Designing a minibinder for a bacterial AAA domain protein

The binder covers a largely hydrophobic surface of strands and neighbouring helices on its target, a bacterial endonuclease GajA/Old nuclease/RecF-like AAA domain-containing protein.

Target sequence: MDVVPSTAKKIIESYGGKSLHEQSHGESFLSLFLNRFRGNGFYILDEPEAALSVQRQLTFVSRLHELVKNNSQFVMATHSPIILSYPNSIIYEIGECGLNIVKYEDTEQFQFMKLFVNNYPSILKRIMD

Starting binder, 63 residues: DEEEELAEEVKGLLQLPIINPKNPRIPLTRKDIIEIIKLILKARREGKSILEVAMEEARKAGQ

Backbone model:
């Protein structure tokens, strides 16, 4: 009967808002994030960068920092090298040996972008006719 | 084939990174992070919100 709270229950008791996918009908995610999110929240976001330009991803990071300073917490799944660069974050990657904490510069996203920007003419030649 | 090699190399550099703040308001264990990843993946598969999936999982655990 008396059970240690599951991770899901802990998340529900801590969660500060509705699912962003459910709330995005009629509003853009960025508009919602900039205007409706508040301090003291706990949020889980899944690839919030999906509809954001690079410049808008920087705006997102700026607002993220404000919310974190106001005691909000965000756990995010993200492939964005811009969002991953946020200095006040711990980055986890799942690999062959399980879950590991990695430095930003050691993430696959950083390493791929570094490779691409330094070698893009050669890379493009290979993937194009 | 060079295109296949490049595509495989790019795939090998991509994962599903998860970030959490350094001084979190709510401390999360390694197990909590793994469970959050599972919730995200389930939400994607079922076309549901993460909160909705979390509520379903909590109901199962409370039975």

All structures and binding outcomes here are computed predictions, not measurements. Each variant is made from and compared with the template, the best design so far, and its substitutions carry forward only if it does better.

1. Binder Ile19 packs against target Met76, Ser89 and Ile91, while binder Lys22 hydrogen-bonds to target Pro87. What does I19M + K22R do? The predicted effect is neutral. Arg22 loses that bond, but Met19 reaches target Ile83, Leu84 and Tyr86, suggesting that another hydrophobic side chain fits.

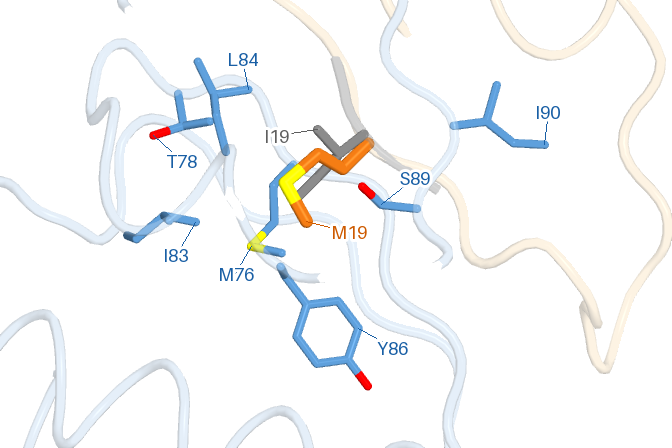
I19M near target Met76, Ile83 and Leu84, with the old side chain gray, the new orange and target residues blue. Dashes in these pictures mark polar contacts in a single prediction; the text counts only contacts that most of the models share.

2. What follows from Q15I + I36M, given that Gln15's backbone bonds to target His79 and Ile36 touches target Ile11, Ile44 and Val75? The prediction is essentially unchanged. The binder shifts, and Ile15 pairs with target Tyr92's backbone. Met36 keeps its partners, probably because it remains nonpolar.

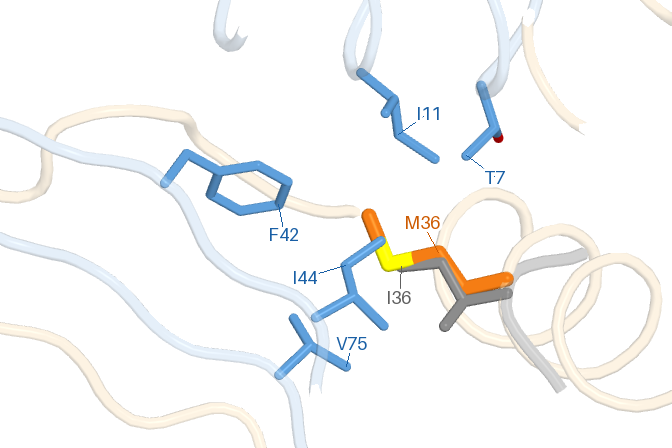
I36M beside target Ile11, Ile44 and Val75.

3. Binder Ile18 contacts target Met76, Ala77 and Tyr92, and binder Arg25 bonds to target Asn71. How does I18A + R25L fare? Its predicted effect is neutral. The binder moves and its strand loses backbone bonds, though Leu25 holds target Gln73. The contacts leave this tolerance unexplained.

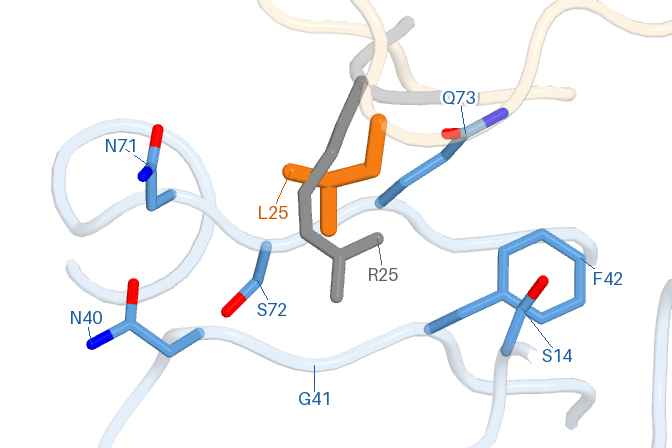
R25L near target Asn71 and Gln73.

4. What about E3H + R25K, replacing a glutamate without steady contacts and the arginine beside target Asn71? The effect is predicted to be neutral. His3 meets target Gly98, and Lys25 switches to target Asn40. Position 25's retained backbone bond to target Gln73 may matter more than its side chain.

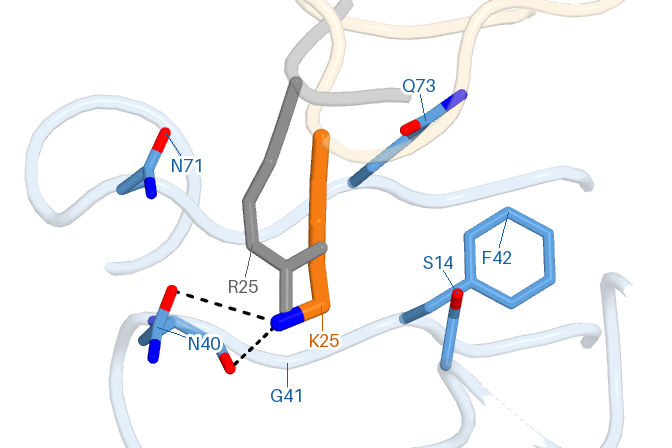
R25K with target Asn40, Asn71 and Gln73.

5. Binder Arg44 forms salt bridges with target Asp46 and Glu47, and binder Ile50 touches target Ile44. What does R44P + I50L bring? The predicted effect is negative. Leu50 preserves the packing, but Pro44 loses the bridges and may disturb the binder's second helix, making it the likelier cause.

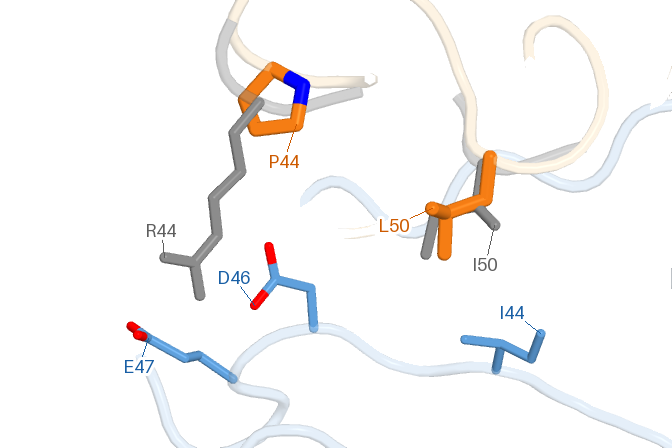
R44P + I50L near target Ile44, Asp46 and Glu47.

6. How does L13P + R25L compare, altering a loop leucine with no steady partner and the arginine bonded to target Asn71? It is predicted to make little difference. Pro13 stays unengaged, while Leu25 lies along target Asn71, Ser72 and Gln73, so charge seems dispensable there.

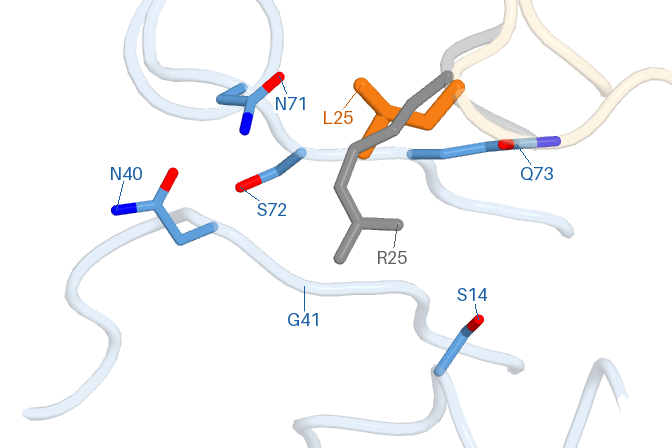
R25L alongside target Asn71, Ser72 and Gln73.

7. Binder Ile33 rests on target Tyr92 and Leu99, and binder Leu51 on target Tyr15. What happens with I33E + L51A? This pair has a negative predicted effect. Glu33 hydrogen-bonds to target Tyr92 but leaves Leu99, and Ala51 touches target Tyr15 and Ser19. Burying a charge, shrinking a hydrophobic side chain, or both could be responsible.

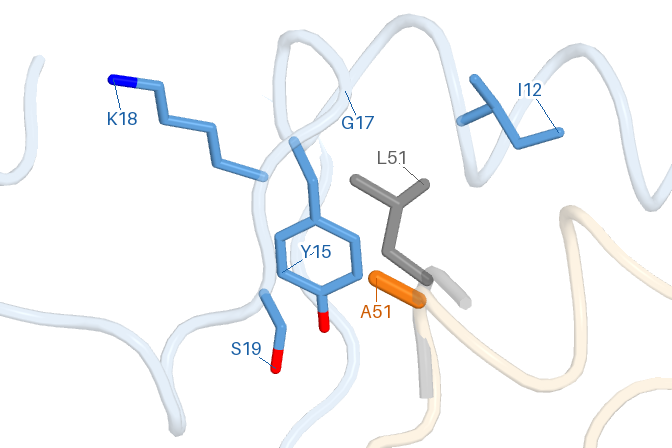
L51A beside target Tyr15 and Ser19.

8. What comes of S49H + A58D, where Ser49 grazes target Ser19 and Ala58 skims target Ala8, Lys9 and Ile12? The predicted effect is neutral. His49 finds no steady partner and Asp58 meets target Ile12. Both positions probably lie at the forgiving rim of the interface.

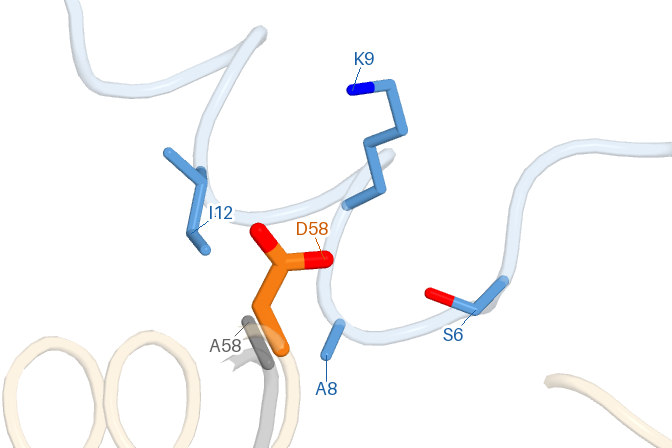
A58D near target Ala8, Lys9 and Ile12.

9. Binder Ile19 pairs with target Met76's backbone, and binder Arg44 bridges target Asp46 and Glu47. What does I19K + R44V do? The predicted effect is strongly negative. The binder shifts, Lys19 moves to target Val68 and Lys69, and the salt bridges vanish. Since methionine is tolerated at 19, its pocket plausibly resists charge, though neither substitution is tested alone.

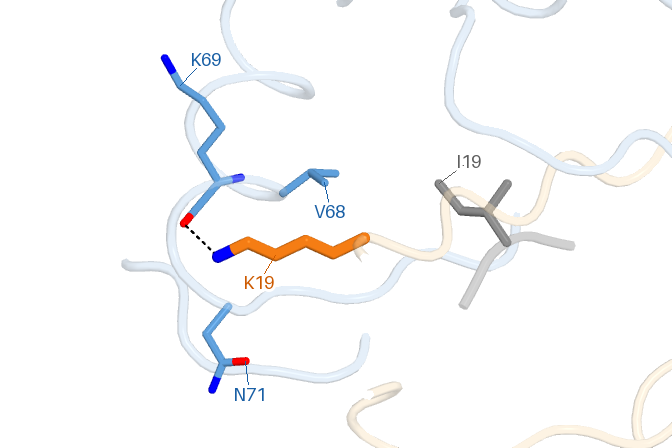
I19K near target Val68 and Lys69, with the old binder overlaid on the new pose.

10. With binder Gly12 lacking steady contacts and binder Gln15 bonded to target His79, how does G12H + Q15T perform? The prediction stays level. His12 remains unengaged, while Thr15 touches target Glu93 and hydrogen-bonds to target Gln109, perhaps an even exchange.

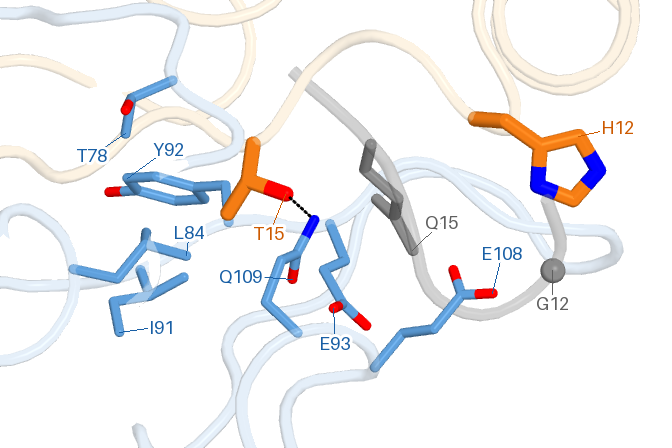
G12H + Q15T near target Glu93 and Gln109, with the old binder overlaid.

11. Binder Ile36 sits among target Ile11, Ile44 and Val75, and binder Leu39 brushes that same Ile11. What results from I36R + L39Y? A negative effect is predicted. Arg36 retains only target Ile44, which Tyr39 hardly reaches. This nonpolar patch probably disfavors charge, although the tyrosine may contribute.

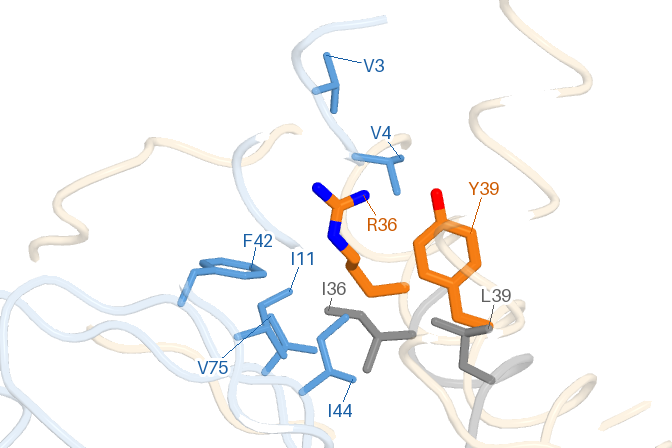
I36R + L39Y among target Ile11, Ile44 and Val75.

12. What does I18F + S49Y change, when Ile18 pairs with target Tyr92 and Ser49 just reaches target Ser19? The predicted effect is neutral. The strand slides, pairing Phe18 with target Ile90, and Tyr49 meets target His21. New backbone bonds may offset those lost.

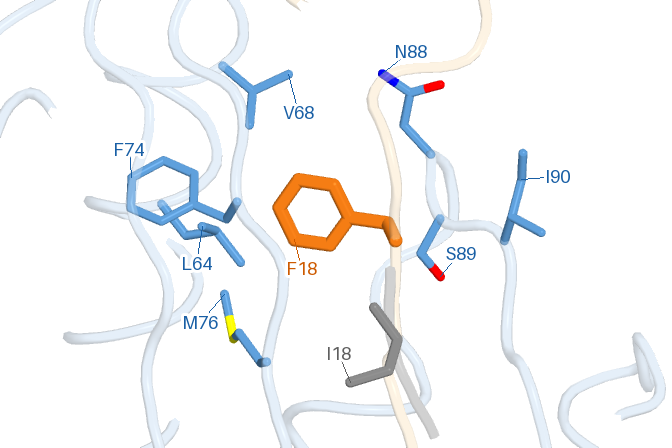
I18F near target Phe74 and Ile90, with the old binder overlaid.

13. Binder Leu13 has no steady partner, and binder Gln15 bonds to target His79. Does L13I + Q15N matter? The predicted effect is negligible. Ile13 stays free and Asn15 keeps the bond, presumably because it comes from the backbone.

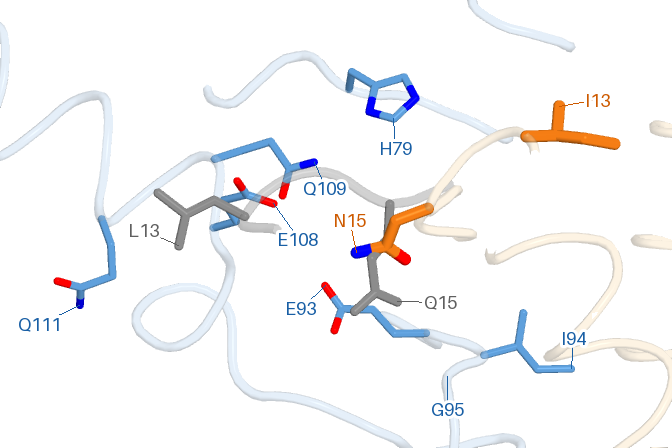
L13I + Q15N near target His79 and Glu93.

14. In the binder's third helix, Ala54 touches target Ile12 and binder Ala58 grazes it. What does A54L + A58Y yield? The predicted effect is neutral. Both new side chains cover target Ala8 and Ile12, but binder Leu51 leaves target Tyr15, so the bulk may simply redistribute packing.

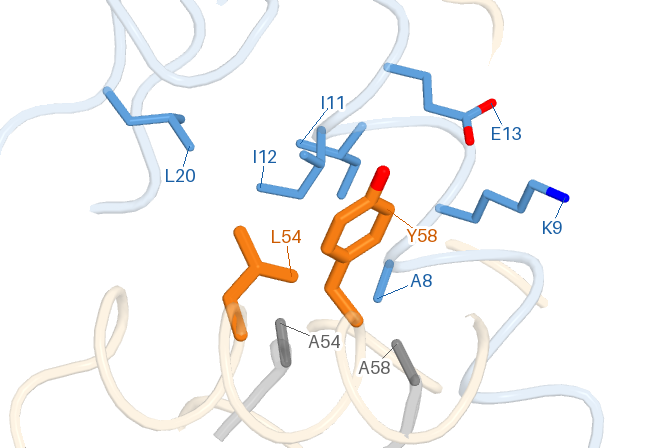
A54L + A58Y against target Ala8, Ile11 and Ile12.

15. How does R25L + I36V fare, with Arg25 bonded to target Asn71 and binder Ile36 against target Ile11, Ile44 and Val75? It is predicted to match the template. Leu25 keeps its backbone bond to target Gln73. Val36 loses target Ile11, but its remaining nonpolar contacts apparently suffice.

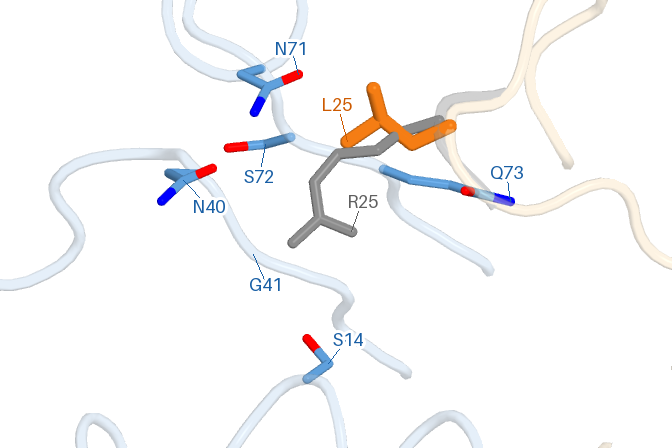
R25L beside target Asn71, Ser72 and Gln73.

16. Neither Glu3 nor Val10, in the binder's first helix, steadily touches the target. What follows from E3I + V10W? The effect is neutral in the prediction. Both new residues reach target Ile94, but the binder shifts and loses strand bonds, possibly cancelling the gain.

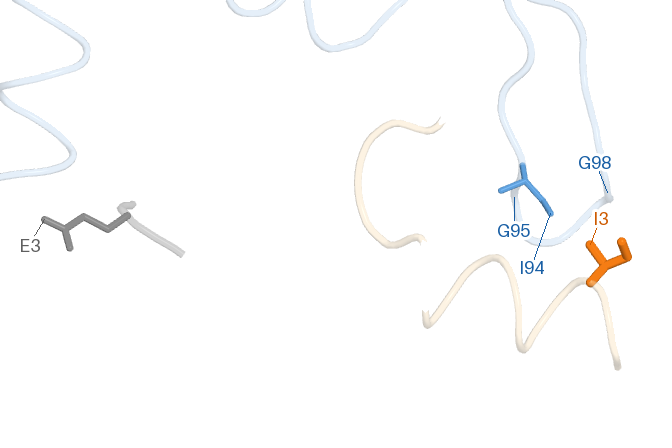
E3I near target Ile94 and Gly98, with the old binder overlaid.

17. In the loop after the binder's strand, Asn23 lacks steady contacts and Ile26 touches target Ser14 and Phe42. What does N23G + I26V do? The predicted effect is positive, and this variant becomes the template. Gly23 only grazes target Val68, and Val26 keeps just a backbone bond to target Gln73. Nearby, binder Ile19 gains target Ile83 and Leu84, and binder Asn20 bonds to target Phe74's backbone. Glycine's flexibility may help the strand settle, but the substitutions' contributions cannot be separated.

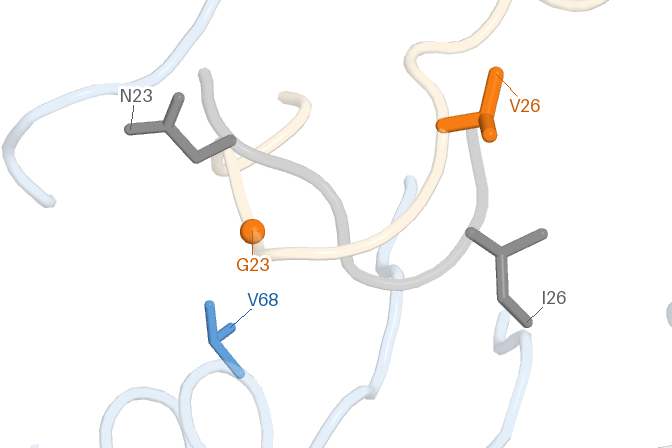
N23G + I26V with target Val68, the old binder overlaid.

18. Binder Leu14 has no steady partner, and binder Val26 holds target Gln73 through its backbone. What comes of L14M + V26W? The predicted effect is positive, so both carry forward. Met14 packs against target Ile94 and pairs with its backbone. Trp26 keeps the Gln73 bond and adds target Thr7, Lys10 and Phe42. The strand changes register, with binder Gln15 replacing Pro17 opposite target Thr78. The broad aromatic ring, the new pairing, or both may explain the gain.

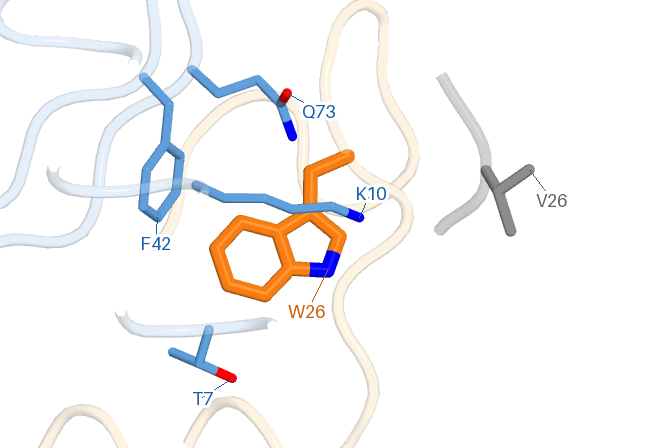
V26W near target Thr7, Lys10 and Phe42, with the old binder overlaid.

The best design carries L14M + N23G + I26W relative to the start. Its overall predicted effect is strongly positive, and its interface is modelled with confidence.

Final sequence: DEEEELAEEVKGLMQLPIINPKGPRWPLTRKDIIEIIKLILKARREGKSILEVAMEEARKAGQ

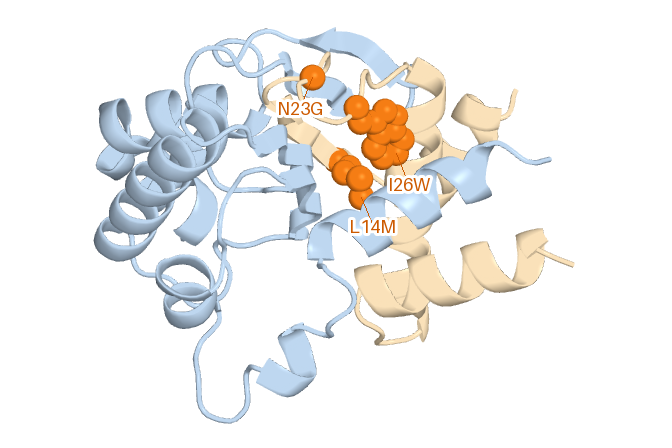
The whole final complex, target pale blue and binder pale orange, with side chains that differ from the start as orange spheres.

The predictions favor a binder strand, positions 14 to 19, whose backbone pairs with target Phe74, Met76 and Thr78 on one side and target Ile90, Tyr92 and Ile94 on the other. They favor methionine at binder position 14, glycine at 23 and tryptophan at 26, although each arrives with another substitution. Binder positions 19, 33, 36 and 51 appear to want hydrophobic side chains, and 44 an arginine facing target Asp46 and Glu47, while binder positions 15, 25, 49 and 58 tolerate variety. Judging from paired substitutions, the changes to avoid are charge at 19, 33 or 36, a smaller residue at 51, and loss of the salt bridges at 44.